# A minibinder against the 2'-5' RNA ligase of Actinomycetes

Target sequence: MTADASASFVSGQTALVVPVPEAEPAVRAWRDRFDPAARAGVPAHVTVLFPFLPEPLVDAGTRAALDEIFGSHPSFDVRFEDCGRFPGLLYLAPAPDAPFRRLTEAVVARWPEAPPYGGKYEPHPHLTVAQSHDDTLLDEAEADIRTGLPFSARVSKVDLVAYTGTDWQHRTSFALR

Starting binder sequence: SEEERKIFFLLFNMLNILENFIYDIRREGGGRGEDSEEIKFLKALYNFVKELYQYFLRRFRSQ

A model of the two together, with the target as the first chain:
Amino acid sequence: MTADASASFVSGQTALVVPVPEAEPAVRAWRDRFDPAARAGVPAHVTVLFPFLPEPLVDAGTRAALDEIFGSHPSFDVRFEDCGRFPGLLYLAPAPDAPFRRLTEAVVARWPEAPPYGGKYEPHPHLTVAQSHDDTLLDEAEADIRTGLPFSARVSKVDLVAYTGTDWQHRTSFALR
Amino acid sequence: SEEERKIFFLLFNMLNILENFIYDIRREGGGRGEDSEEIKFLKALYNFVKELYQYFLRRFRSQ
């Protein structure tokens, strides 16, 4: 599920994301120009779930439950060595991607009401690089990005972020085991 | 109150559903051209729901 329908970020939305700072050297310049999430303040990441609950409903009990859920999942290593495409979107594909899908599944199982779409989310873990209707631009971005592949990352936490009406801000980090 | 929280969450869910509907229909239609009357209605509904959602959001933030 992409957090990238950016023209429509609404104050009080939240998301659960895995930060991937190891990606920044390869992706930051492209993301800053062509990824609405980056322009709204989200560093390079793989989305676990967006939208999650609206911020006023993310209370201490919710945060404690997230802490327990994520703390029962092991930290893991992931490698980014290939690109992928959705229509109008270039991304980096994590390998393995199953640990990300398990994180999403655990959250959805606990809050089936949070993804209001009842399963319309697409558990296809990805790190968005650029969004454009210009395929030539996406081809250029891919060629440049590939010079920085492969790289590895350690996933040790999931972050809760919230949209203020102008930007996404960090709220809470949840450690994996 | 709990009743207000339920209304707020309903409005939040409606926004997300409407946005996805509008987005999916426009993508399938090539993402250009004039909106159908149905799409225009959905956009108006989205904006109305968004105003109600923001009203409750402000109330919760002021409490």
């Amino acid at each position: 599920m992409t957090a990238d329908a950016s023209a429509s970020f609404v104050s009080g939305q939240t998301a659960l994301v895995v930060p991937v700072p190891e990606a920044e050297p390869a992706v930051r310049a492209w993301r800053d120009r062509f990824d609405p999430a980056a322009r709204a303040g989200v560093p390079a990441h793989v989305t676990v779930l967006f939208p999650f609950l609206p911020e006023p409903l993310v209370d201490a009990g919710t945060r404690a439950a997230l802490d327990e859920i994520f703390g029962s999942h092991p930290s893991f290593d992931v490698r980014f060595e290939d690109c992928g495409r959705f229509p109008g979107l270039l991304y980096l594909a994590p390998a393995p991607d199953a640990p990300f899908r398990r994180l999403t599944e655990a959250v959805v199982a606990r809050w089936p009401e949070a993804p209001p779409y009842g399963g319309k989310y697409e558990p296809h873990p990805h790190l968005t690089v650029a969004q454009s209707h210009d395929d030539t631009l996406l081809d250029e971005a891919e060629a440049d990005i590939r010079t920085g592949l492969p790289f590895s990352a350690r996933v040790s936490k999931v972050d809760l972020v919230a949209y203020t009406g102008t930007d996404w801000q960090h709220r809470t980090s949840f450690a994996l085991r | 109150s709990e009743e207000e929280r339920k209304i707020f969450f309903l409005l939040f869910n409606m926004l997300n559903i409407l946005e996805n509907f509008i987005y999916d229909i426009r993508r399938e239609g090539g993402g250009r051209g004039e909106d159908s009357e149905e799409i225009k209605f959905l956009k108006a509904l989205y904006n109305f729901v968004k105003e109600l959602y923001q009203y409750f959001l402000r109330r919760f933030r002021s409490q």

All structures and binding changes described here are computed predictions, and none has been checked by experiment.

## Round 1: Asn16Met and Phe60Met

With Asn16Met in the binder's first helix and Phe60Met in its second, the variant is level with the starting design by the score. Met16 keeps the asparagine's contacts with target Pro51 and Pro116 and also reaches Gln13, while Met60 rests on target Pro56 as the phenylalanine did. Elsewhere, binder Phe12 loses target Leu53, and binder Leu57 loses target Gly12. Gains and losses may cancel, and the starting sequence remains the working design.

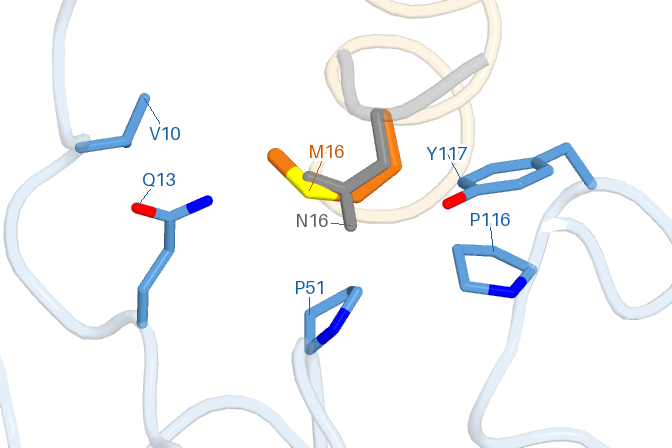
Asn16Met near target Gln13, Pro51 and Pro116, with the old side chain in gray, the new one in orange and target residues in blue. Throughout, dashed lines are the polar contacts of just the one model drawn; the text counts only contacts that most of the models share.

## Round 2: Phe9Trp

Phe9Trp, in the first helix, is far inferior by the score and is dropped. The phenylalanine lies against target Leu53, Pro54, Leu57 and Glu113, whereas the tryptophan variant cannot be placed reliably on the target. A plausible inference is that this largely nonpolar site has no room for the bigger indole ring.

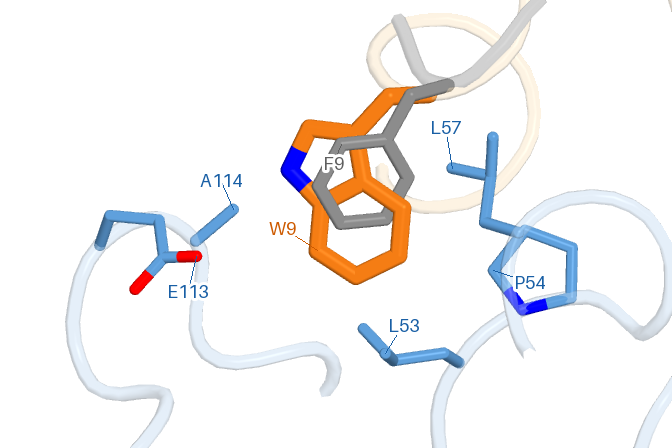
Phe9Trp with target Leu53, Pro54, Leu57 and Glu113.

## Round 3: Leu57Trp and Arg61Thr

Two mutations in the second helix, Leu57Trp and Arg61Thr, give a variant that the score rates far inferior. In the working design, binder Leu57 fits against target Ser11, Gly12 and Pro56, and binder Arg61 hydrogen-bonds to that same serine. No dependable complex is predicted for the variant, which is set aside. Tryptophan may crowd the site and threonine is probably too short to reach the serine, but their effects cannot be separated.

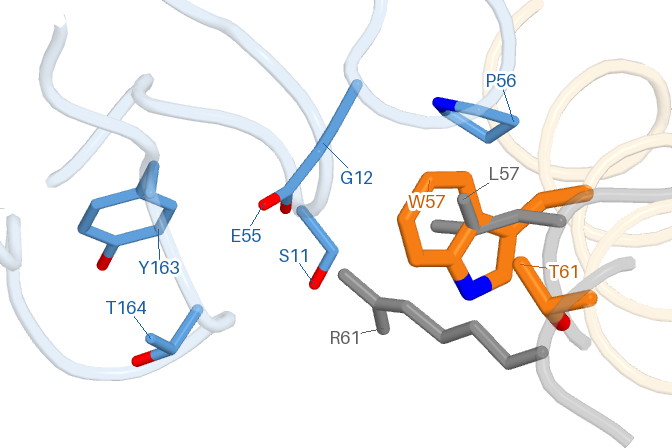
Leu57Trp and Arg61Thr beside target Ser11, Gly12 and Pro56.

## Round 4: Asn13Ser and Asn16Arg

Combining Asn13Ser with Asn16Arg in the first helix is far inferior by the score, so neither is kept. Both asparagines touch target Pro116, and binder Asn16 also meets target Pro51. The variant's position on the target is too uncertain to assign contacts. A charged arginine may be poorly suited to these proline rings, although shortening binder residue 13 could also be responsible.

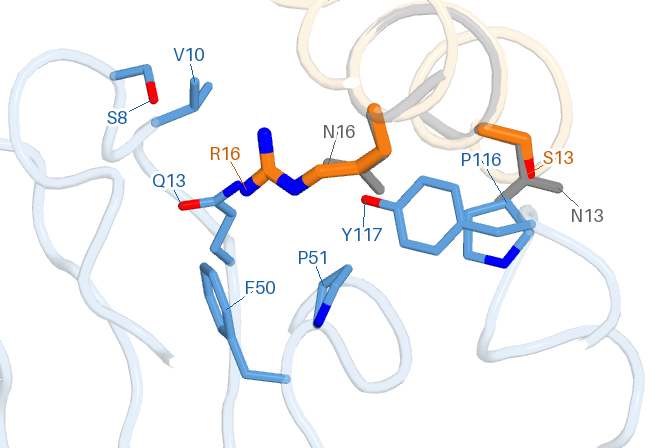
Asn13Ser and Asn16Arg laid onto the earlier design's pose, near target Pro51 and Pro116.

## Round 5: Asp24Glu and Arg27Phe

The score is essentially unchanged by Asp24Glu and Arg27Phe, both in the first helix. Binder Asp24 only brushes target Lys120, and the glutamate finds no lasting partner. Phe27 turns the arginine's faint contact with target Pro87 into packing against Pro87, Gly88 and His133, and binder Asn16 gains a hydrogen bond to target Gln13. These additions bring no predicted benefit, and the working design stays as it is.

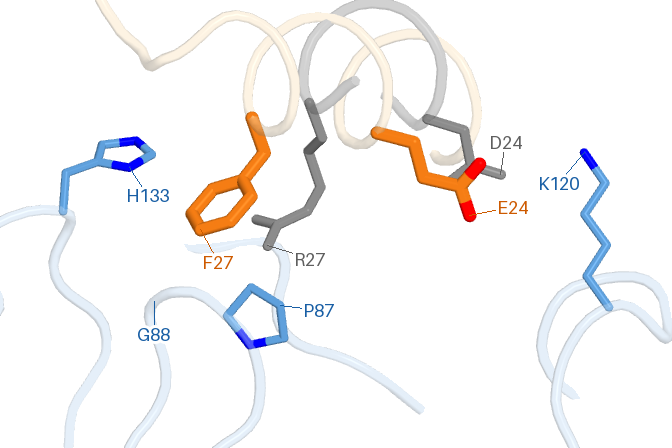
Asp24Glu and Arg27Phe with target Pro87, Gly88, Lys120 and His133.

## Round 6: Phe8Trp and Asn13Met

Phe8Trp and Asn13Met together leave the binder far inferior by the score, and both are discarded. Binder Phe8 covers a nonpolar patch formed by target Pro54, Pro56 and Leu57, while Asn13, further along the first helix, touches target Pro116. The variant has no convincing docked arrangement. Extra bulk at position 8 could be the cause, but so could removal of the asparagine, which is also replaced in round 4.

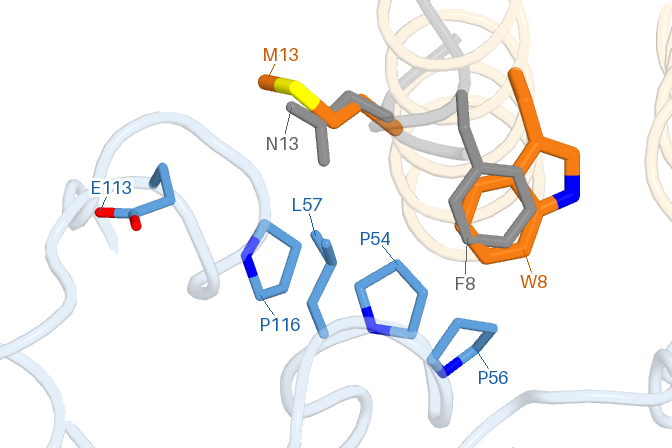
Phe8Trp and Asn13Met near target Pro54, Pro56, Leu57 and Pro116.

## Round 7: Phe12Ile

By the score, Phe12Ile in the first helix is far inferior to the working design and is not adopted. The phenylalanine spans target Gln13, Pro51, Leu53 and Pro54, and with isoleucine the prediction yields no trustworthy complex. Both side chains are hydrophobic, so that property alone is evidently insufficient. Isoleucine's shape may fit poorly among the neighboring residues of this design.

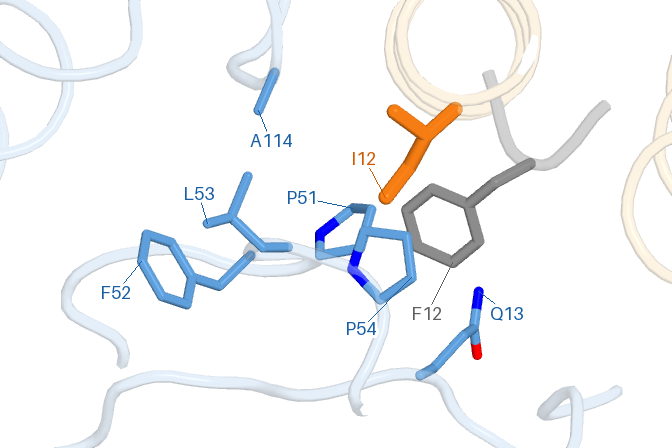
Phe12Ile among target Gln13, Pro51, Leu53 and Pro54.

## Round 8: Leu15Ala

Trimming the first helix with Leu15Ala is inferior by the score, so the leucine stays. It only grazes target Val10, and alanine makes no consistent contact. Two hydrogen bonds appear elsewhere, from binder Asn16 to target Gln13 and from binder Asn20 to the backbone of target Tyr117, without making up the difference. Leucine may matter more than its light contact suggests, perhaps by supporting nearby binder side chains.

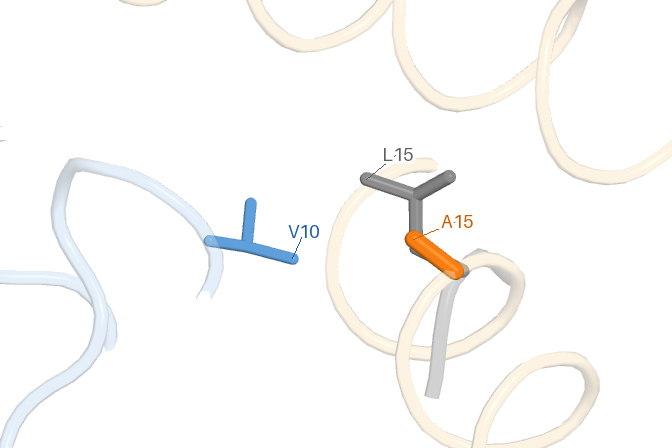
Leu15Ala next to target Val10.

## Round 9: Arg5Leu and Arg27Tyr

The variant carrying Arg5Leu and Arg27Tyr, at opposite ends of the first helix, comes out inferior by the score and is rejected. Binder Arg5 lies against target Leu57, which the shorter leucine hardly reaches. Tyr27 is as marginal a partner for target Pro87 as the arginine was, and binder Leu57 loses target Gly12. Thinner packing may explain the decline, though neither mutation can be singled out.

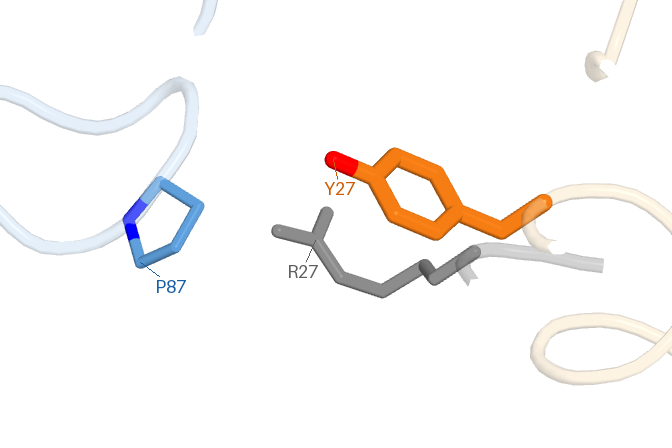
Arg27Tyr beside target Pro87.

## Round 10: Asn16Phe

Asn16Phe, in the middle of the first helix, is superior by the score and becomes part of the working design. Its partners remain target Pro51 and Pro116, so the gain probably reflects the quality of the packing. A flat aromatic ring can cover proline rings without burying a polar amide. That reading is compatible with the paired trials, where flexible methionine gives no net gain and charged arginine accompanies a large loss.

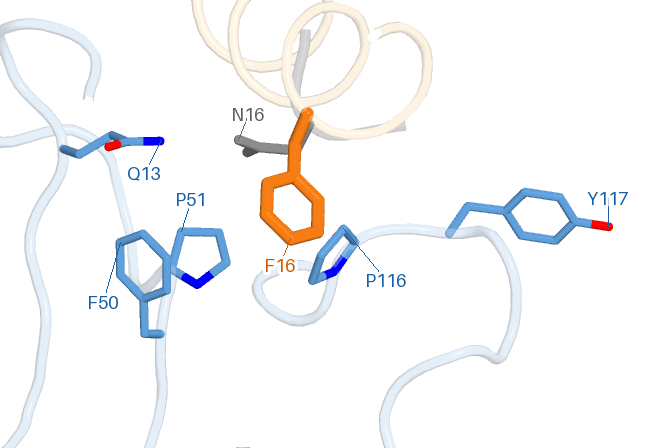
Asn16Phe with target Phe50, Pro51, Pro116 and Tyr117.

## Round 11: Phe9Ile and Tyr23Gln

The score finds Phe9Ile with Tyr23Gln, both in the first helix, superior to the working design, and the pair is carried forward. Ile9 keeps target Leu57 and Glu113 but gives up Leu53 and Pro54. Neither side chain at binder position 23 holds a contact with the target.

Around them, binder Arg5 gains a salt bridge to target Glu113, binder Asn13 hydrogen-bonds to the backbone of that glutamate, and binder Phe60 reaches target Leu57. A smaller residue 9 may let the helix settle closer, which would fit the poor result with tryptophan. A contribution from Gln23 cannot be excluded.

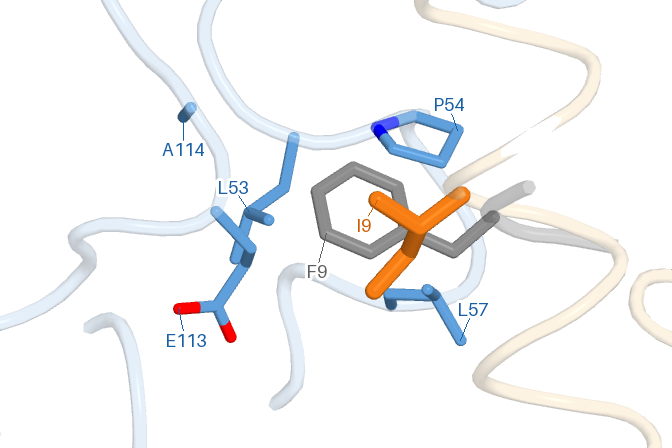
Phe9Ile with target Leu53, Pro54, Leu57 and Glu113.

## Round 12: Tyr46His

In the second helix, Tyr46His proves inferior by the score and is not retained. The tyrosine makes glancing contact with target Val10, which the smaller, more polar histidine does not sustain. As with binder Leu15, shrinking a side chain near this valine is unfavorable, although such a faint contact hardly explains the loss.

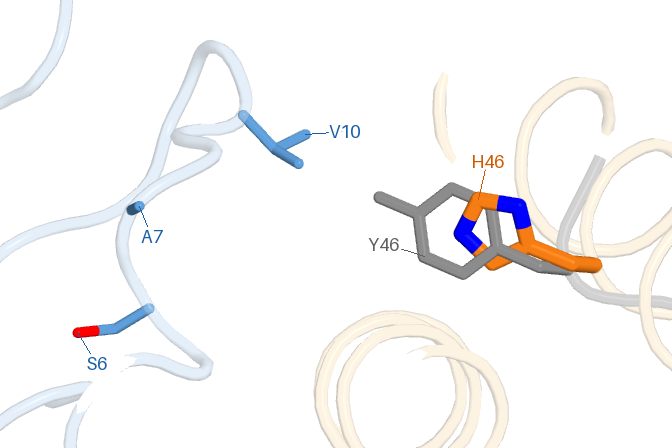
Tyr46His near target Ser6, Ala7 and Val10.

## Round 13: Phe12Val and Arg61Leu

Phe12Val in the first helix and Arg61Leu in the second roughly tie with the working design by the score, and neither is taken up. Valine retains target Pro54 but loses Gln13, Pro51 and Leu53. Leu61 trades the hydrogen bond to target Ser11 for packing on Pro56. Meanwhile, binder Ile9 reaches target Leu53, and binder Asn13 and Ile17 both meet target Gly118.

An aromatic ring is therefore not essential at position 12 in this variant. The contacts do not explain the contrast with isoleucine in round 7, and the binder now differs at several other positions.

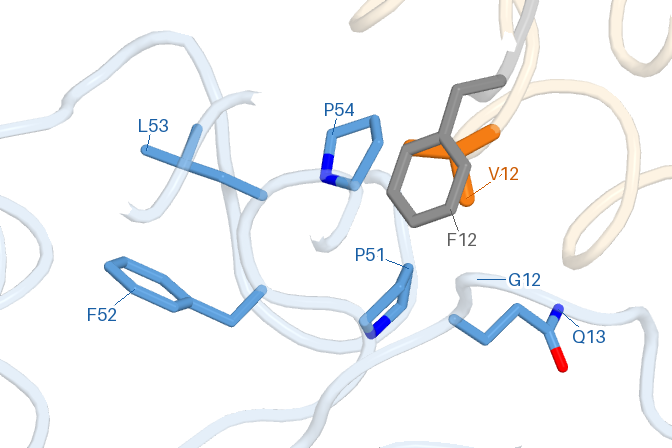
Phe12Val among target Gln13, Pro51, Leu53 and Pro54.

## Round 14: Glu19Met

Glu19Met, in the first helix, makes no appreciable difference to the score, so the glutamate remains. It touches target Ala7 and hydrogen-bonds to the backbone of Ser8, while methionine keeps neither contact. Binder Ile9 picks up target Pro54. Either that compensates, or the contacts near the target's N-terminus contribute little to predicted binding.

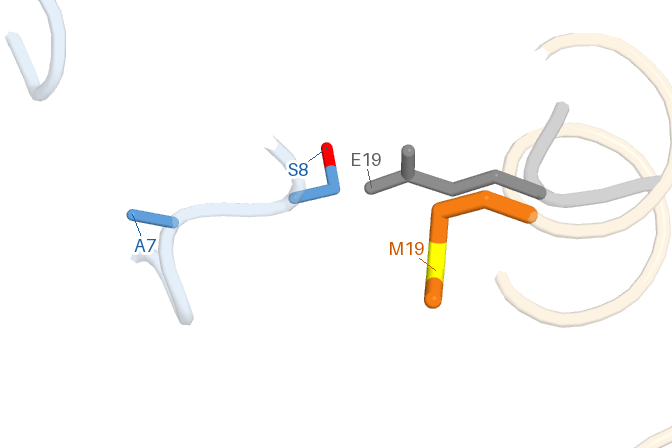
Glu19Met beside target Ala7 and Ser8.

## Round 15: Asp24Asn and Leu57Ser

With Asp24Asn in the first helix and Leu57Ser in the second, the design is far inferior by the score and is abandoned. Binder residue 24 has no stable target partner before or after. Binder Leu57 sits against target Ser11 and Pro56, whereas serine only skims the proline. Binder Phe60 also loses target Pro56, and binder Arg61 loses its hydrogen bond to target Ser11.

These losses point to Leu57Ser, though it is not tested alone. Together with round 3, they suggest that the second helix needs a medium-sized hydrophobic side chain here.

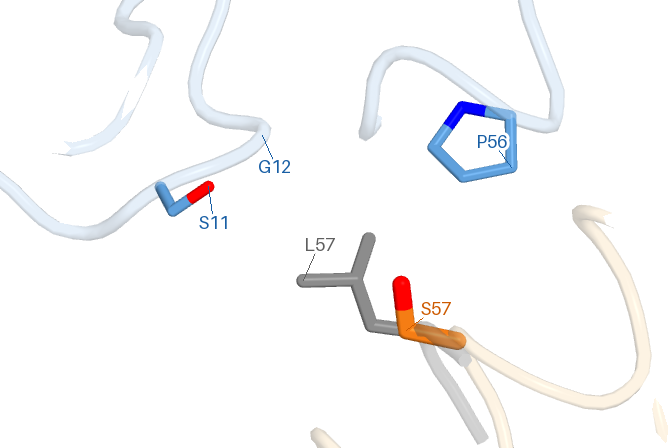
Leu57Ser with target Ser11, Gly12 and Pro56.

## Round 16: Phe12Asn and Asp24Glu

Phe12Asn and Asp24Glu, both in the first helix, are together superior by the score and enter the working design. Asn12 gives up most of the phenylalanine's packing but keeps target Pro54 and hydrogen-bonds to the backbone of target Phe52. Glu24, one carbon longer than the unengaged aspartate, forms a salt bridge with target Lys120 and a hydrogen bond to Tyr121.

Binder Ile9, Leu15 and Arg27 gain packing on target Leu53, Val10 and Pro87, respectively, while binder Arg61 loses its bond to target Ser11. Both mutations add plausible polar interactions, so neither can take sole credit. Glu24 finds no partner in round 5, which suggests that its value depends on the rest of the interface.

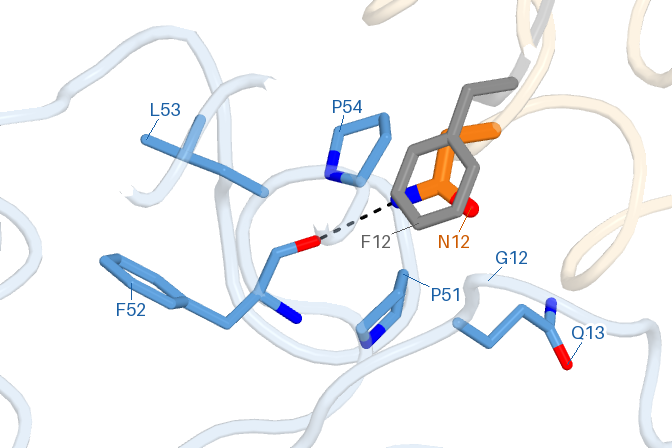
Phe12Asn near target Pro51, Phe52, Leu53 and Pro54.

## Round 17: Leu15Arg and Phe16Thr

The neighboring mutations Leu15Arg and Phe16Thr are far inferior by the score, and the working design keeps its residues. Binder Leu15 now rests on target Val10, and binder Phe16 on target Phe50, Pro51 and Tyr117. The variant cannot be positioned with any certainty. Either putting a charge beside the valine or removing the aromatic ring could be damaging, in line with the single mutations of rounds 8 and 10.

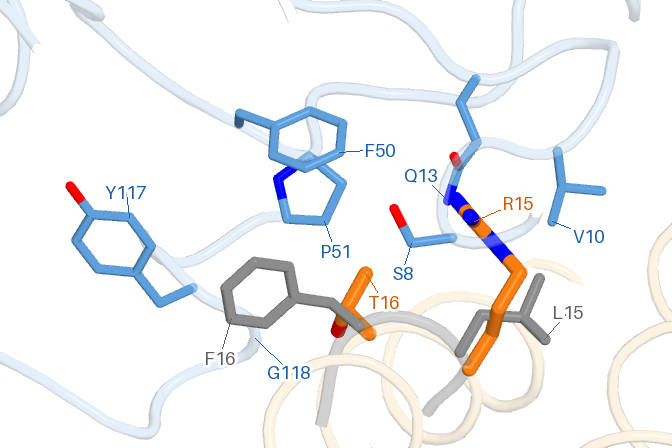
Leu15Arg and Phe16Thr laid onto the earlier design's pose, with target Val10, Phe50, Pro51 and Tyr117.

## Round 18: Arg26Lys and Glu51Lys

Arg26Lys in the first helix and Glu51Lys in the second leave the score about where it was, and neither is adopted. Neither position has a persistent target contact before or after mutation, which probably explains why even a charge reversal is tolerated.

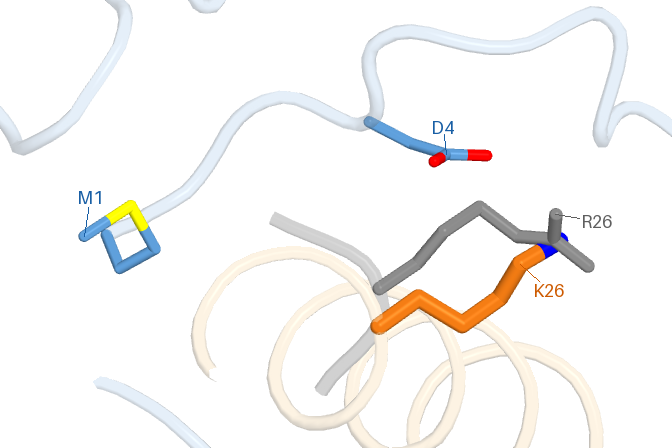
Arg26Lys with target Met1 and Asp4.

## The resulting design

The best design is the one from round 16, which carries Phe9Ile, Phe12Asn, Asn16Phe, Tyr23Gln and Asp24Glu. It is far superior to the starting design by the score, and its interface is predicted with confidence.

Final binder sequence: SEEERKIFILLNNMLFILENFIQEIRREGGGRGEDSEEIKFLKALYNFVKELYQYFLRRFRSQ

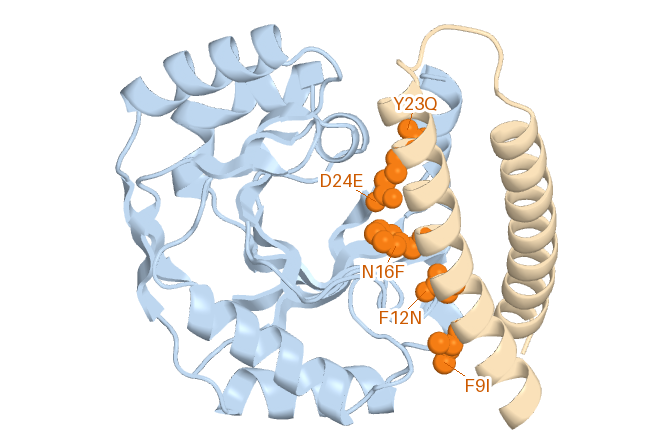
The whole final complex, with the target in pale blue, the binder in pale orange and the side chains that differ from the start as orange spheres.

## What this target wants from a binder

The predictions favor well-sized hydrophobic side chains on the target surface from Phe50 to Leu57. In the binder's first helix, Phe8 covers target Pro54, Pro56 and Leu57, and the compact Ile9 meets target Leu53 and Leu57. Binder Phe16 lies against target Phe50, Pro51 and Tyr117, and is the only gain traced to a single mutation. From the second helix, Leu57 and Phe60 meet target Pro56. Binder Leu15, Lys50 and Tyr53 gather around target Val10, with Tyr53 also hydrogen-bonding to the backbone of target Gly12 and Gln13.

Polar side chains are favored where they reach a specific partner. Binder Asn12 and Asn13 hydrogen-bond to the backbone of target Phe52 and Glu113, respectively. Binder Arg5 pairs with target Glu113, and binder Glu24 with target Lys120 and Tyr121. Binder positions 19, 26, 51 and 61 appear more forgiving.

The predictions argue against tryptophan at binder position 9, alanine at 15, histidine at 46 and, at least in the starting design, isoleucine at 12. On the less certain evidence of paired mutations, they also disfavor tryptophan at 8 or 57, serine at 57, arginine at 15, arginine or threonine at 16, and replacing Asn13.